A nanobody against a Kp4 domain protein

The starting design was a 115-residue nanobody set against the strands and a neighbouring loop of a killer toxin Kp4 domain-containing protein from Aspergillaceae. All structures and outcomes here were computed, and none was checked by measurement. Numbering is sequential along each chain, not by antibody convention.

Target: MKSIAFLLLAVPLSLADNCRPNIQYCGYNLLKRGNYYAQINDALRDANQPTDETHVDQGLFWCTGGANGEITFISFCQSGCHDGGTGRSDWCN

Starting design: QVQLQESGGGLVQAGGSLRLSCAVSGITIGNVNLYWYRQAPGKQRELVAIIVSDGRTIYADSAKGRFTISRDNTKNTVYLQMDNLKPEDTAVYYCNAKRGPDDYWGQGTQVTVSS

Predicted complex (target, then binder):
């Protein structure tokens, strides 16, 4: 469906901020920043991790700095992921 | 008292290799994530590599295929093997351990790659 195809693309990317390179993010902070849900799920699956809401929100991810704001899974924060504040890396409690 | 101490830096010609070591005391390295960062003059510190507590390794694009992070849990030491070095790899290299709010840094070791 050609007319629906445009929704897949430019709108989410043009409205969202990429993660800052070399910063670590809690999943919930990535979700606030941009359209990261699909990337978080991909990163969790690539690391053989569950993709439930808790793993999505409380996962710790590294921003690789690629052109599309690519991320890589670091670890799941069993005691919660702490927001380190603007411009700083987040961490696991 | 947690201490991280880097060694193995120096002057090397382009195309050469160096192996950096980071001796860690005060924490057990198998239980934390370990990082190598670097900082060139006038630039922000940038991540080079991670070894996750479960043993997985993650590399910045600039390091992929040339650098290898590893560890020896019996010596409580993390390593960065750097091959095919380029002048743009010139920087102070820092070892870092993160455990919750705790953020431990070494003093750094200078790597200089001449053309």
């Amino acid at each position: 469906m050609k007319s629906i195809a445009f929704l897949l693309l430019a709108v989410p990317l043009s409205l969202a901020d990429n993660c800052r390179p070399n910063i670590q993010y809690c999943g919930y902070n990535l979700l606030k920043r941009g359209n990261y849900y699909a990337q978080i799920n991909d990163a969790l699956r690539d690391a053989n991790q569950p993709t439930d809401e808790t793993h999505v929100d409380q996962g710790l991810f590294w921003c690789t700095g690629g052109a599309n704001g690519e991320i890589t899974f670091i670890s799941f924060c069993q005691s919660g992921c702490h927001d380190g504040g603007t411009g700083r890396s987040d961490w696991c409690n | 008292q947690v201490q991280l101490q880097e060694s193995g830096g120096g002057l090397v010609q382009a195309g050469g290799s160096l192996r950096l070591s980071c001796a860690v005391s005060g924490i057990t390295i198998g239980n934390v994530n370990l990082y190598w960062y670097r900082q060139a003059p006038g630039k922000q510190r940038e991540l080079v590599a991670i070894i996750v507590s479960d043993g997985r390794t993650i590399y910045a694009d600039s390091a992929k295929g040339r650098f290898t992070i590893s560890r020896d849990n019996t010596k409580n030491t993390v390593y960065l093997q750097m091959d095919n070095l380029k002048p743009e790899d010139t920087a102070v290299y820092y070892c870092n351990a993160k455990r919750g709010p705790d953020d431990y840094w070494g003093q750094g070791t200078q790597v200089t790659v001449s053309s």

Target W62 sat against the binder's framework residues L47 and A60 and its CDR2 residues I50 and I58, with I50 also reaching target I74 and I58 reaching target T72. Binder R56 lay against target F73 and hydrogen-bonded to the backbone of F73 and I74, while the L47 backbone bonded to target N22. From CDR1, Y35 rested on target Q24 and hydrogen-bonded to it, and from CDR3, P101 leaned on target W91. Each variant was built on the best design so far, the incumbent, and compared with it.

1. The first variant changed L to M at position 34, D to N at 54 and K to D at 98. Neither L34 nor D54 held a lasting contact, and K98, in CDR3, grazed target Q24. The set was expected to enhance affinity and became the incumbent. D98 hydrogen-bonded to Q24, whose amide suits a carboxylate partner, while M34 and N54 stayed uninvolved. That bond is a plausible source of the gain, though it was not tested alone.

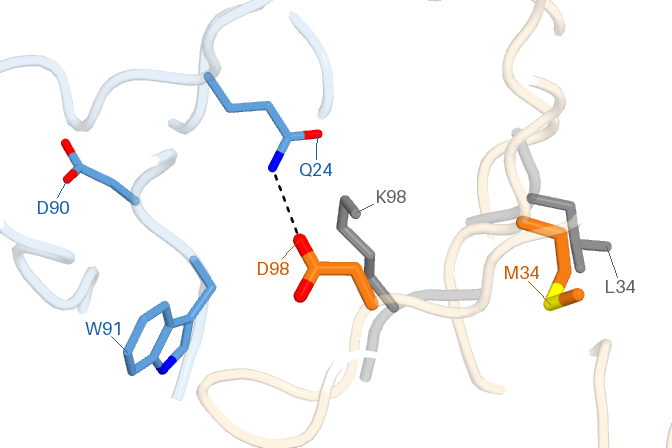
K to D at 98 and L to M at 34 near target Q24, D90 and W91, with old side chains gray, new ones orange and target residues blue. Dashes in these pictures mark polar contacts in a single prediction; a bond that most other predictions lack is treated as absent in the text.

2. Next came I to E at position 58, D to E at 98 and G to H at 100. I58 lay against target W62 and I74, D98 bonded to Q24, and G100 brushed W91. This variant scored far below the incumbent and could not be placed reliably on the target. Putting a charge against tryptophan and isoleucine was one likely cost.

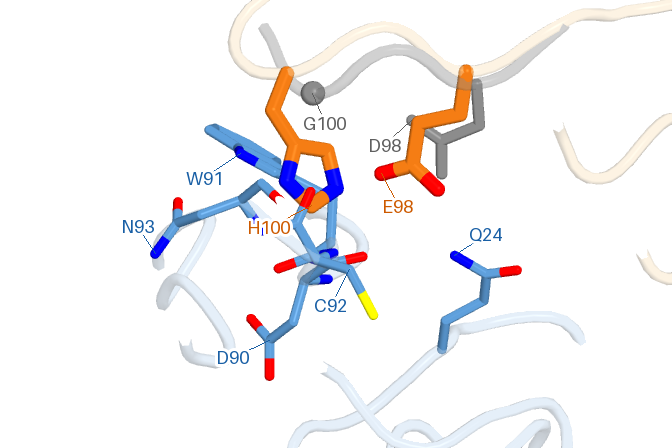
D to E at 98 and G to H at 100, laid onto the earlier pose near target Q24, D90 and W91.

3. Here T went to I at position 28, Y to N at 35 and D to L at 98. T28 had no regular partner, whereas Y35 and D98 both hydrogen-bonded to target Q24. The combination was predicted to be beneficial and was carried forward. N35 kept a bond to Q24, L98 settled against target Q24 and S89, and I28 remained free. Binder L47 also closed against target N22, and binder D103 formed a salt bridge with target R88. A compact polar residue beside a nonpolar one may have allowed a closer fit.

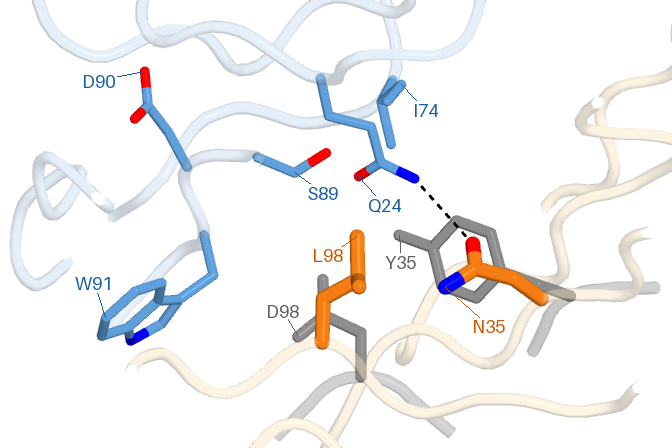
D to L at 98 and Y to N at 35, near target Q24, S89 and W91.

4. In CDR3, R became P at position 99 and G became W at 100. Both had skimmed target W91, and G100 also R88. The pair was expected to reduce affinity greatly, and no dependable binding mode emerged. Proline restricts the backbone and tryptophan adds bulk, so either could have distorted the loop.

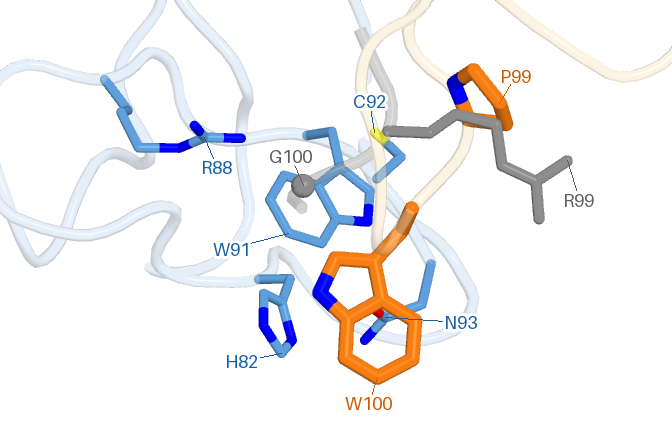
G to W at 100 and R to P at 99, laid onto the earlier pose near target R88 and W91.

5. This variant changed Y to M at position 59, in CDR2, and R to G at 99. The old residues lightly touched target W62 and W91, respectively. It scored above the incumbent and replaced it. M59 stayed marginal, G99 brushed target W91 and C92, and L98 now rested on W91 as well. Glycine's flexibility may have let the loop bring leucine to the indole, although a contribution from M59 cannot be excluded.

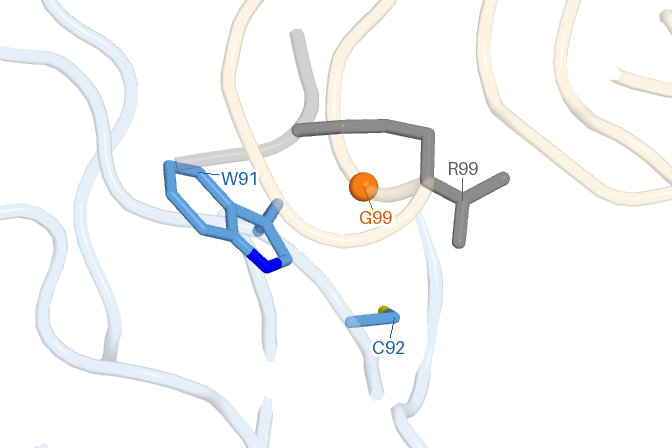
R to G at 99, near target W91 and C92.

6. CDR2 received V to G at position 52 and R to I at 56. V52 grazed target I74 and S75, and R56 bonded to the backbone of F73 and I74. The prediction was strongly deleterious, with the nanobody's placement left uncertain. An isoleucine side chain cannot donate hydrogen bonds, and glycine may also have loosened the loop.

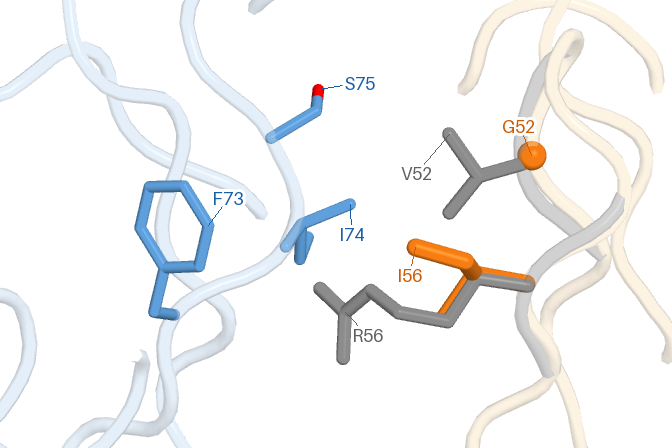
R to I at 56 and V to G at 52, laid onto the earlier pose near target F73, I74 and S75.

7. G changed to A at position 99 and D to R at 102. G99 had skimmed target W91 and C92, and D102 target R88 and W91. A large reduction in affinity was expected. A99 lost its contacts, and R102 only brushed W91. Reduced loop flexibility or a positive charge near R88 could account for this.

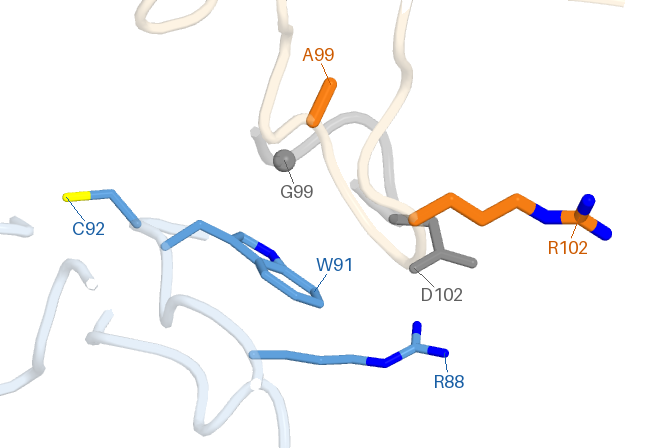
D to R at 102 and G to A at 99, near target R88, W91 and C92.

8. The CDR3 changes were L to G at position 98, D to L at 102 and D to T at 103. L98 lay against target Q24, S89 and W91, D102 was peripheral, and D103 paired with R88. The variant fell far below the incumbent and had no trustworthy pose. Removing both the leucine and the acids probably left the loop little to hold on with.

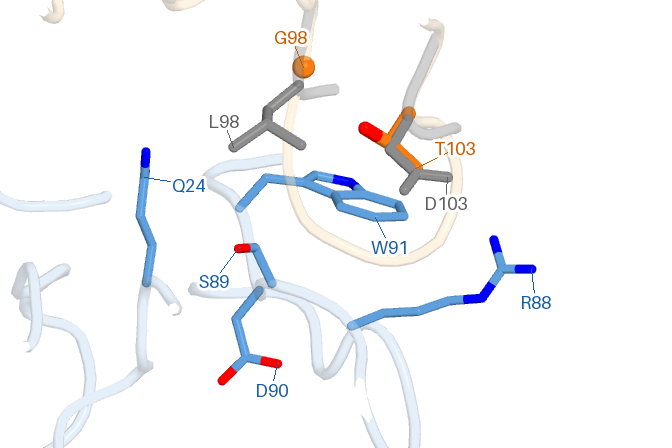
L to G at 98 and D to T at 103, laid onto the earlier pose near target Q24, R88 and W91.

9. N became D at position 35, R became V at 56 and D became W at 102. N35 bonded to target Q24, R56 to the strand backbone, and D102 grazed R88 and W91. Together these were predicted to be highly deleterious, and the complex was poorly defined. Valine cannot replace arginine's bonds, and aspartate may have placed an unwelcome charge in the interface.

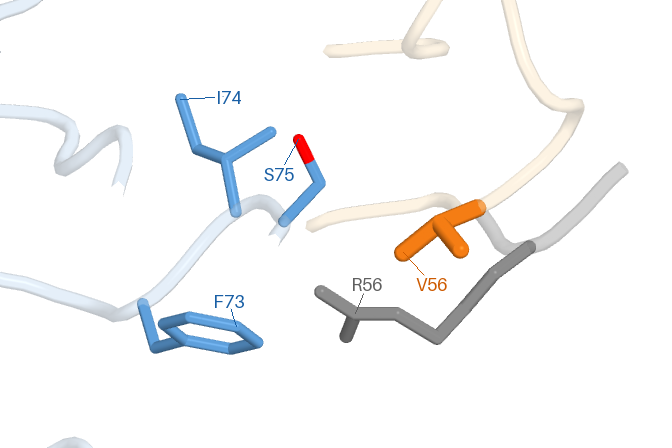
R to V at 56, near target F73, I74 and S75.

10. L went to F at position 98, where it met target Q24, S89 and W91, and P to E at 101, where by now it only skimmed W91. Affinity was expected to fall sharply, and no reliable arrangement was found. The phenyl ring may have fitted poorly, or the loop may have needed proline's rigidity.

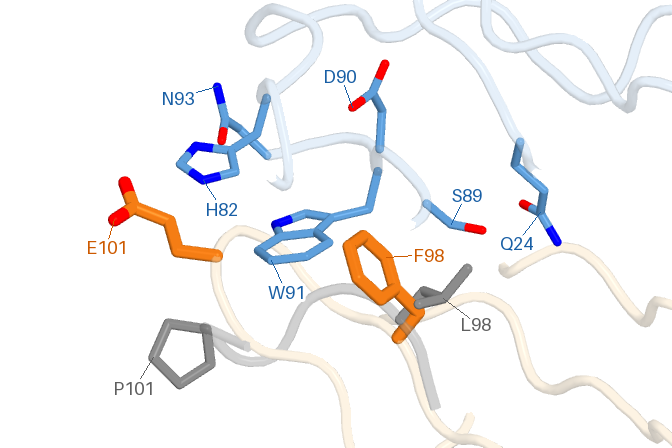
L to F at 98 and P to E at 101, laid onto the earlier pose near target Q24, S89 and W91.

11. This variant combined N to S at position 35, R to Y at 56 and L to R at 98. The old residues engaged target Q24, the F73 and I74 backbone, and the surface around W91, respectively. It scored far below the incumbent, without a convincing pose. Serine may have been too short to reach Q24, but with several anchors altered the cause is unclear.

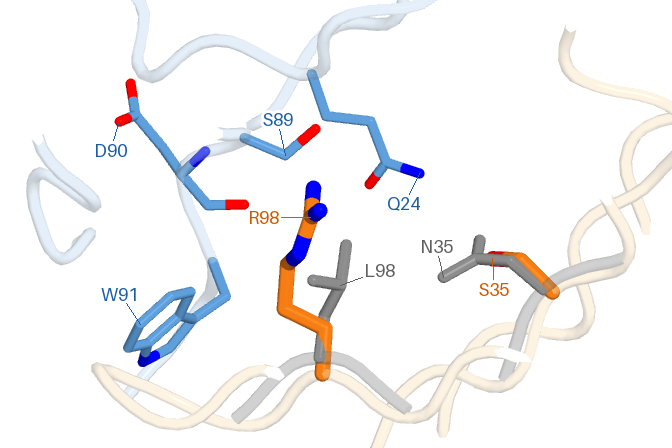
L to R at 98 and N to S at 35, laid onto the earlier pose near target Q24, S89 and W91.

12. G changed to A at position 99 and P to S at 101, both at the fringe of target W91, with G99 also near C92. The pair was predicted to be strongly deleterious. Both new residues still brushed W91, and binder G100 even gained a backbone hydrogen bond to it. The contacts do not explain the loss, which may reflect loop conformation.

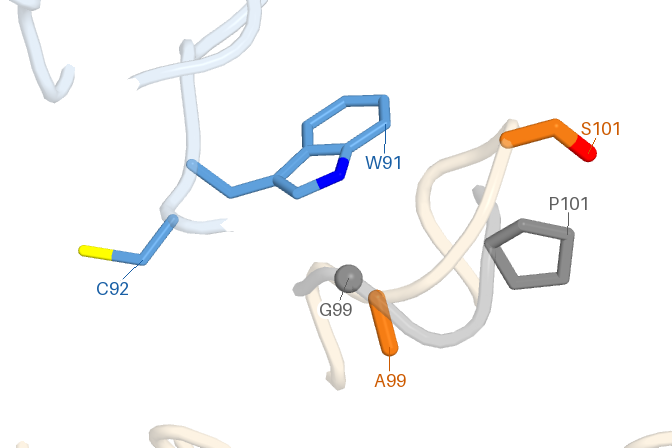
G to A at 99 and P to S at 101, near target W91 and C92.

13. I became T at position 50, I became E at 58 and P became K at 101. Both isoleucines covered target W62 and I74, while P101 grazed W91. The set was expected to reduce affinity severely, and the nanobody found no settled position. Polar replacements probably made poor partners for that hydrophobic patch.

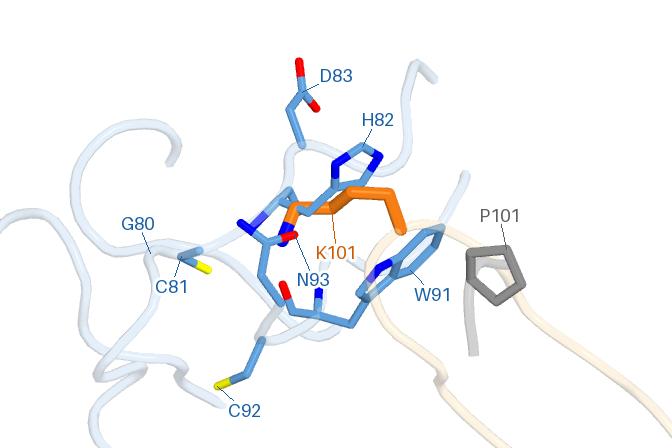
P to K at 101, laid onto the earlier pose near target H82, W91 and C92.

14. The changes were N to L at position 35, I to L at 58 and L to W at 98. N35 bonded to target Q24, I58 met W62 and I74, and L98 met Q24, S89 and W91. The result scored far below the incumbent, with an uncertain binding mode. Leucine at 35 cannot bond to Q24, and tryptophan may have crowded the same spot.

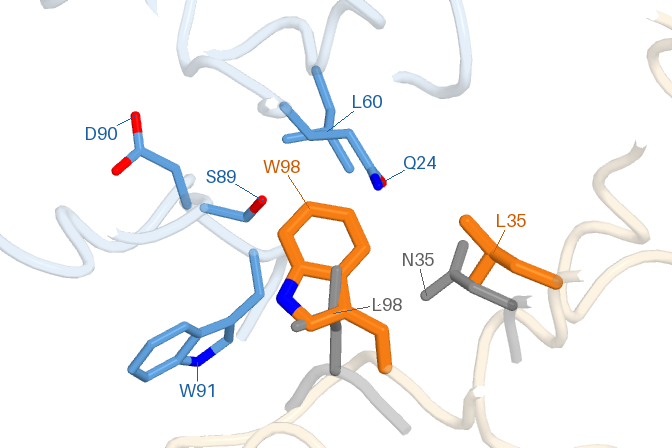
L to W at 98 and N to L at 35, near target Q24, L60 and W91.

15. R went to H at position 56, P to R at 101 and D to Y at 102. R56 held the backbone of target F73 and I74, P101 skimmed W91, and D102 skimmed R88 and W91. The predicted effect was highly deleterious. H56 merely grazed I74 and R101 brushed W91, though Y102 hydrogen-bonded to R88. Histidine presumably lacked the reach to keep arginine's bonds.

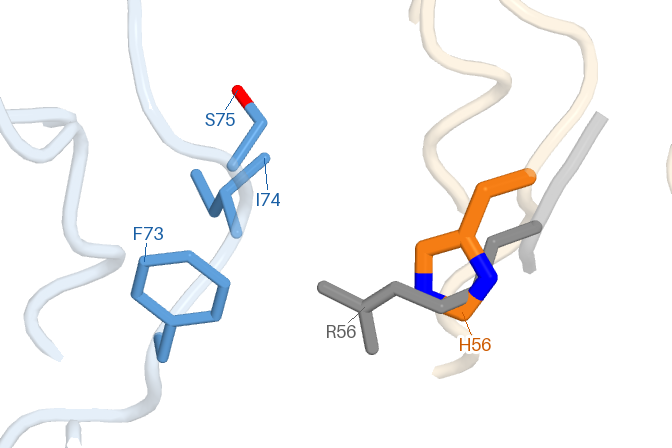
R to H at 56, near target F73, I74 and S75.

16. N changed to R at position 33, in CDR1, and D to E at 103. N33 lightly touched target L60, I74 and S75, and D103 paired with R88. A steep drop in affinity was expected, and the pose was unreliable. Arginine may have been too large for the site, or glutamate's extra length may have misaligned the salt bridge.

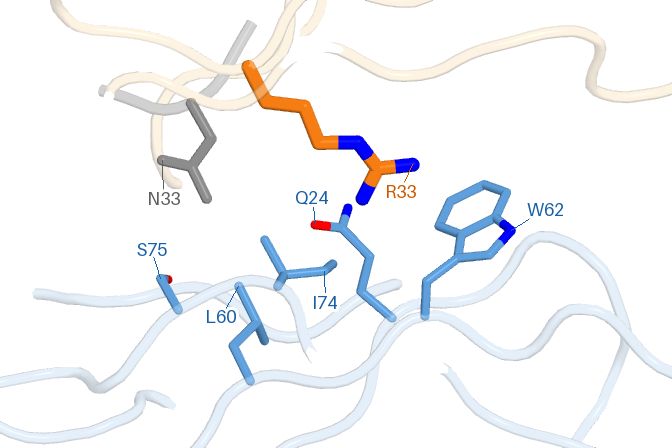
N to R at 33, near target L60, I74 and S75.

17. L became T at position 98, which lay against target Q24, S89 and W91, and D became E at 102, which grazed R88 and W91. This variant scored far below the incumbent. T98 made only glancing contact with leucine's partners and target D90, and E102 only with R88. Threonine was probably too short to fill leucine's place.

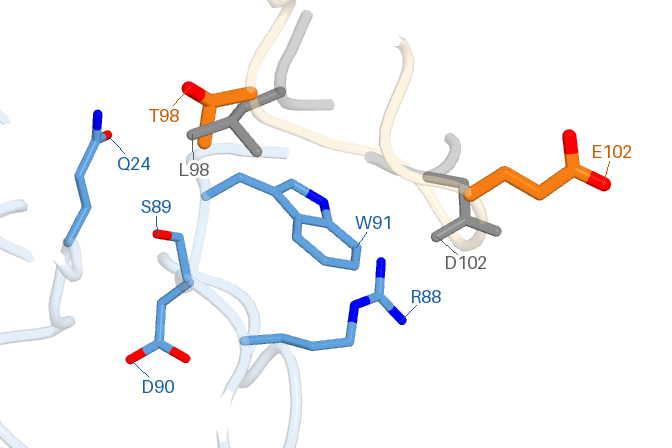
L to T at 98 and D to E at 102, near target Q24, R88 and W91.

18. CDR3 received L to I at position 98, G to Y at 99 and D to A at 103. L98 spanned target Q24, S89 and W91, G99 brushed W91 and C92, and D103 paired with R88. The combination was predicted to be strongly deleterious. I98 kept only W91, and Y99 and A103 had no lasting partners. The missing salt bridge and isoleucine's different branching may both have contributed.

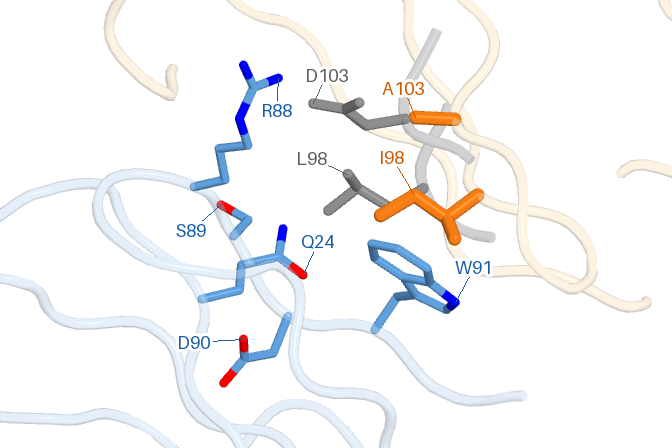
L to I at 98 and D to A at 103, near target Q24, R88 and W91.

19. N went to L at position 33, beside target L60, I74 and S75, and D to S at 103, opposite R88. These changes were expected to reduce affinity greatly, and no credible pose resulted. Serine cannot form the salt bridge, and leucine's part could not be separated from that loss.

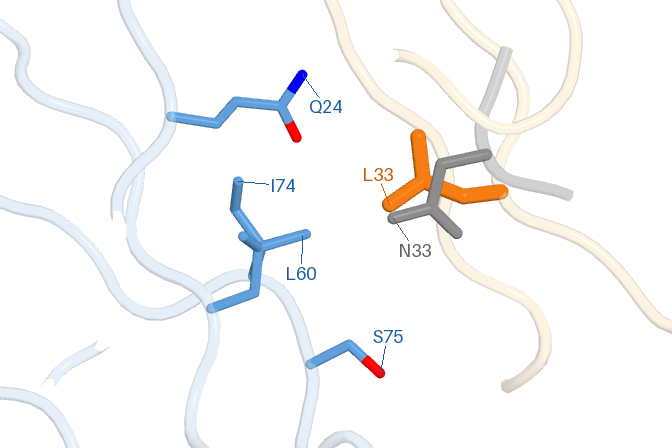
N to L at 33, near target L60, I74 and S75.

The best design overall was variant 5, which scored far above the start and had a confidently predicted interface. It carried I28, M34, N35, N54, M59, L98 and G99.

Final design: QVQLQESGGGLVQAGGSLRLSCAVSGIIIGNVNMNWYRQAPGKQRELVAIIVSNGRTIMADSAKGRFTISRDNTKNTVYLQMDNLKPEDTAVYYCNALGGPDDYWGQGTQVTVSS

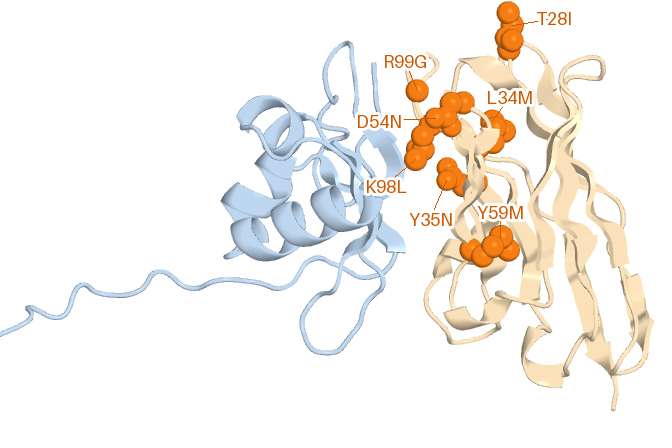
The final complex, with the target pale blue, the binder pale orange and side chains that differ from the start as orange spheres.

On this target, the predictions favor a hydrophobic face over W62 and I74, supplied by binder L47, I50, I58 and A60, with polar anchors around it. Those anchors were R56, a long donor reaching the target's F73 and I74 backbone; N35, a compact amide bonding to target Q24; and Y37 and the L47 backbone, both bonding to target N22. In CDR3, they favor leucine at 98 against target Q24, S89 and W91, glycine at 99, and aspartate at 103 opposite target R88.

They argue against polar or charged residues at 50 and 58, replacing R56 or D103, and larger, smaller or differently branched residues in place of L98. Lightly contacting positions such as 33 and 99 to 102 also call for caution, since no variant that altered them in the final design scored well. Because every variant combined changes, these preferences are inferences, and actual binding remains untested.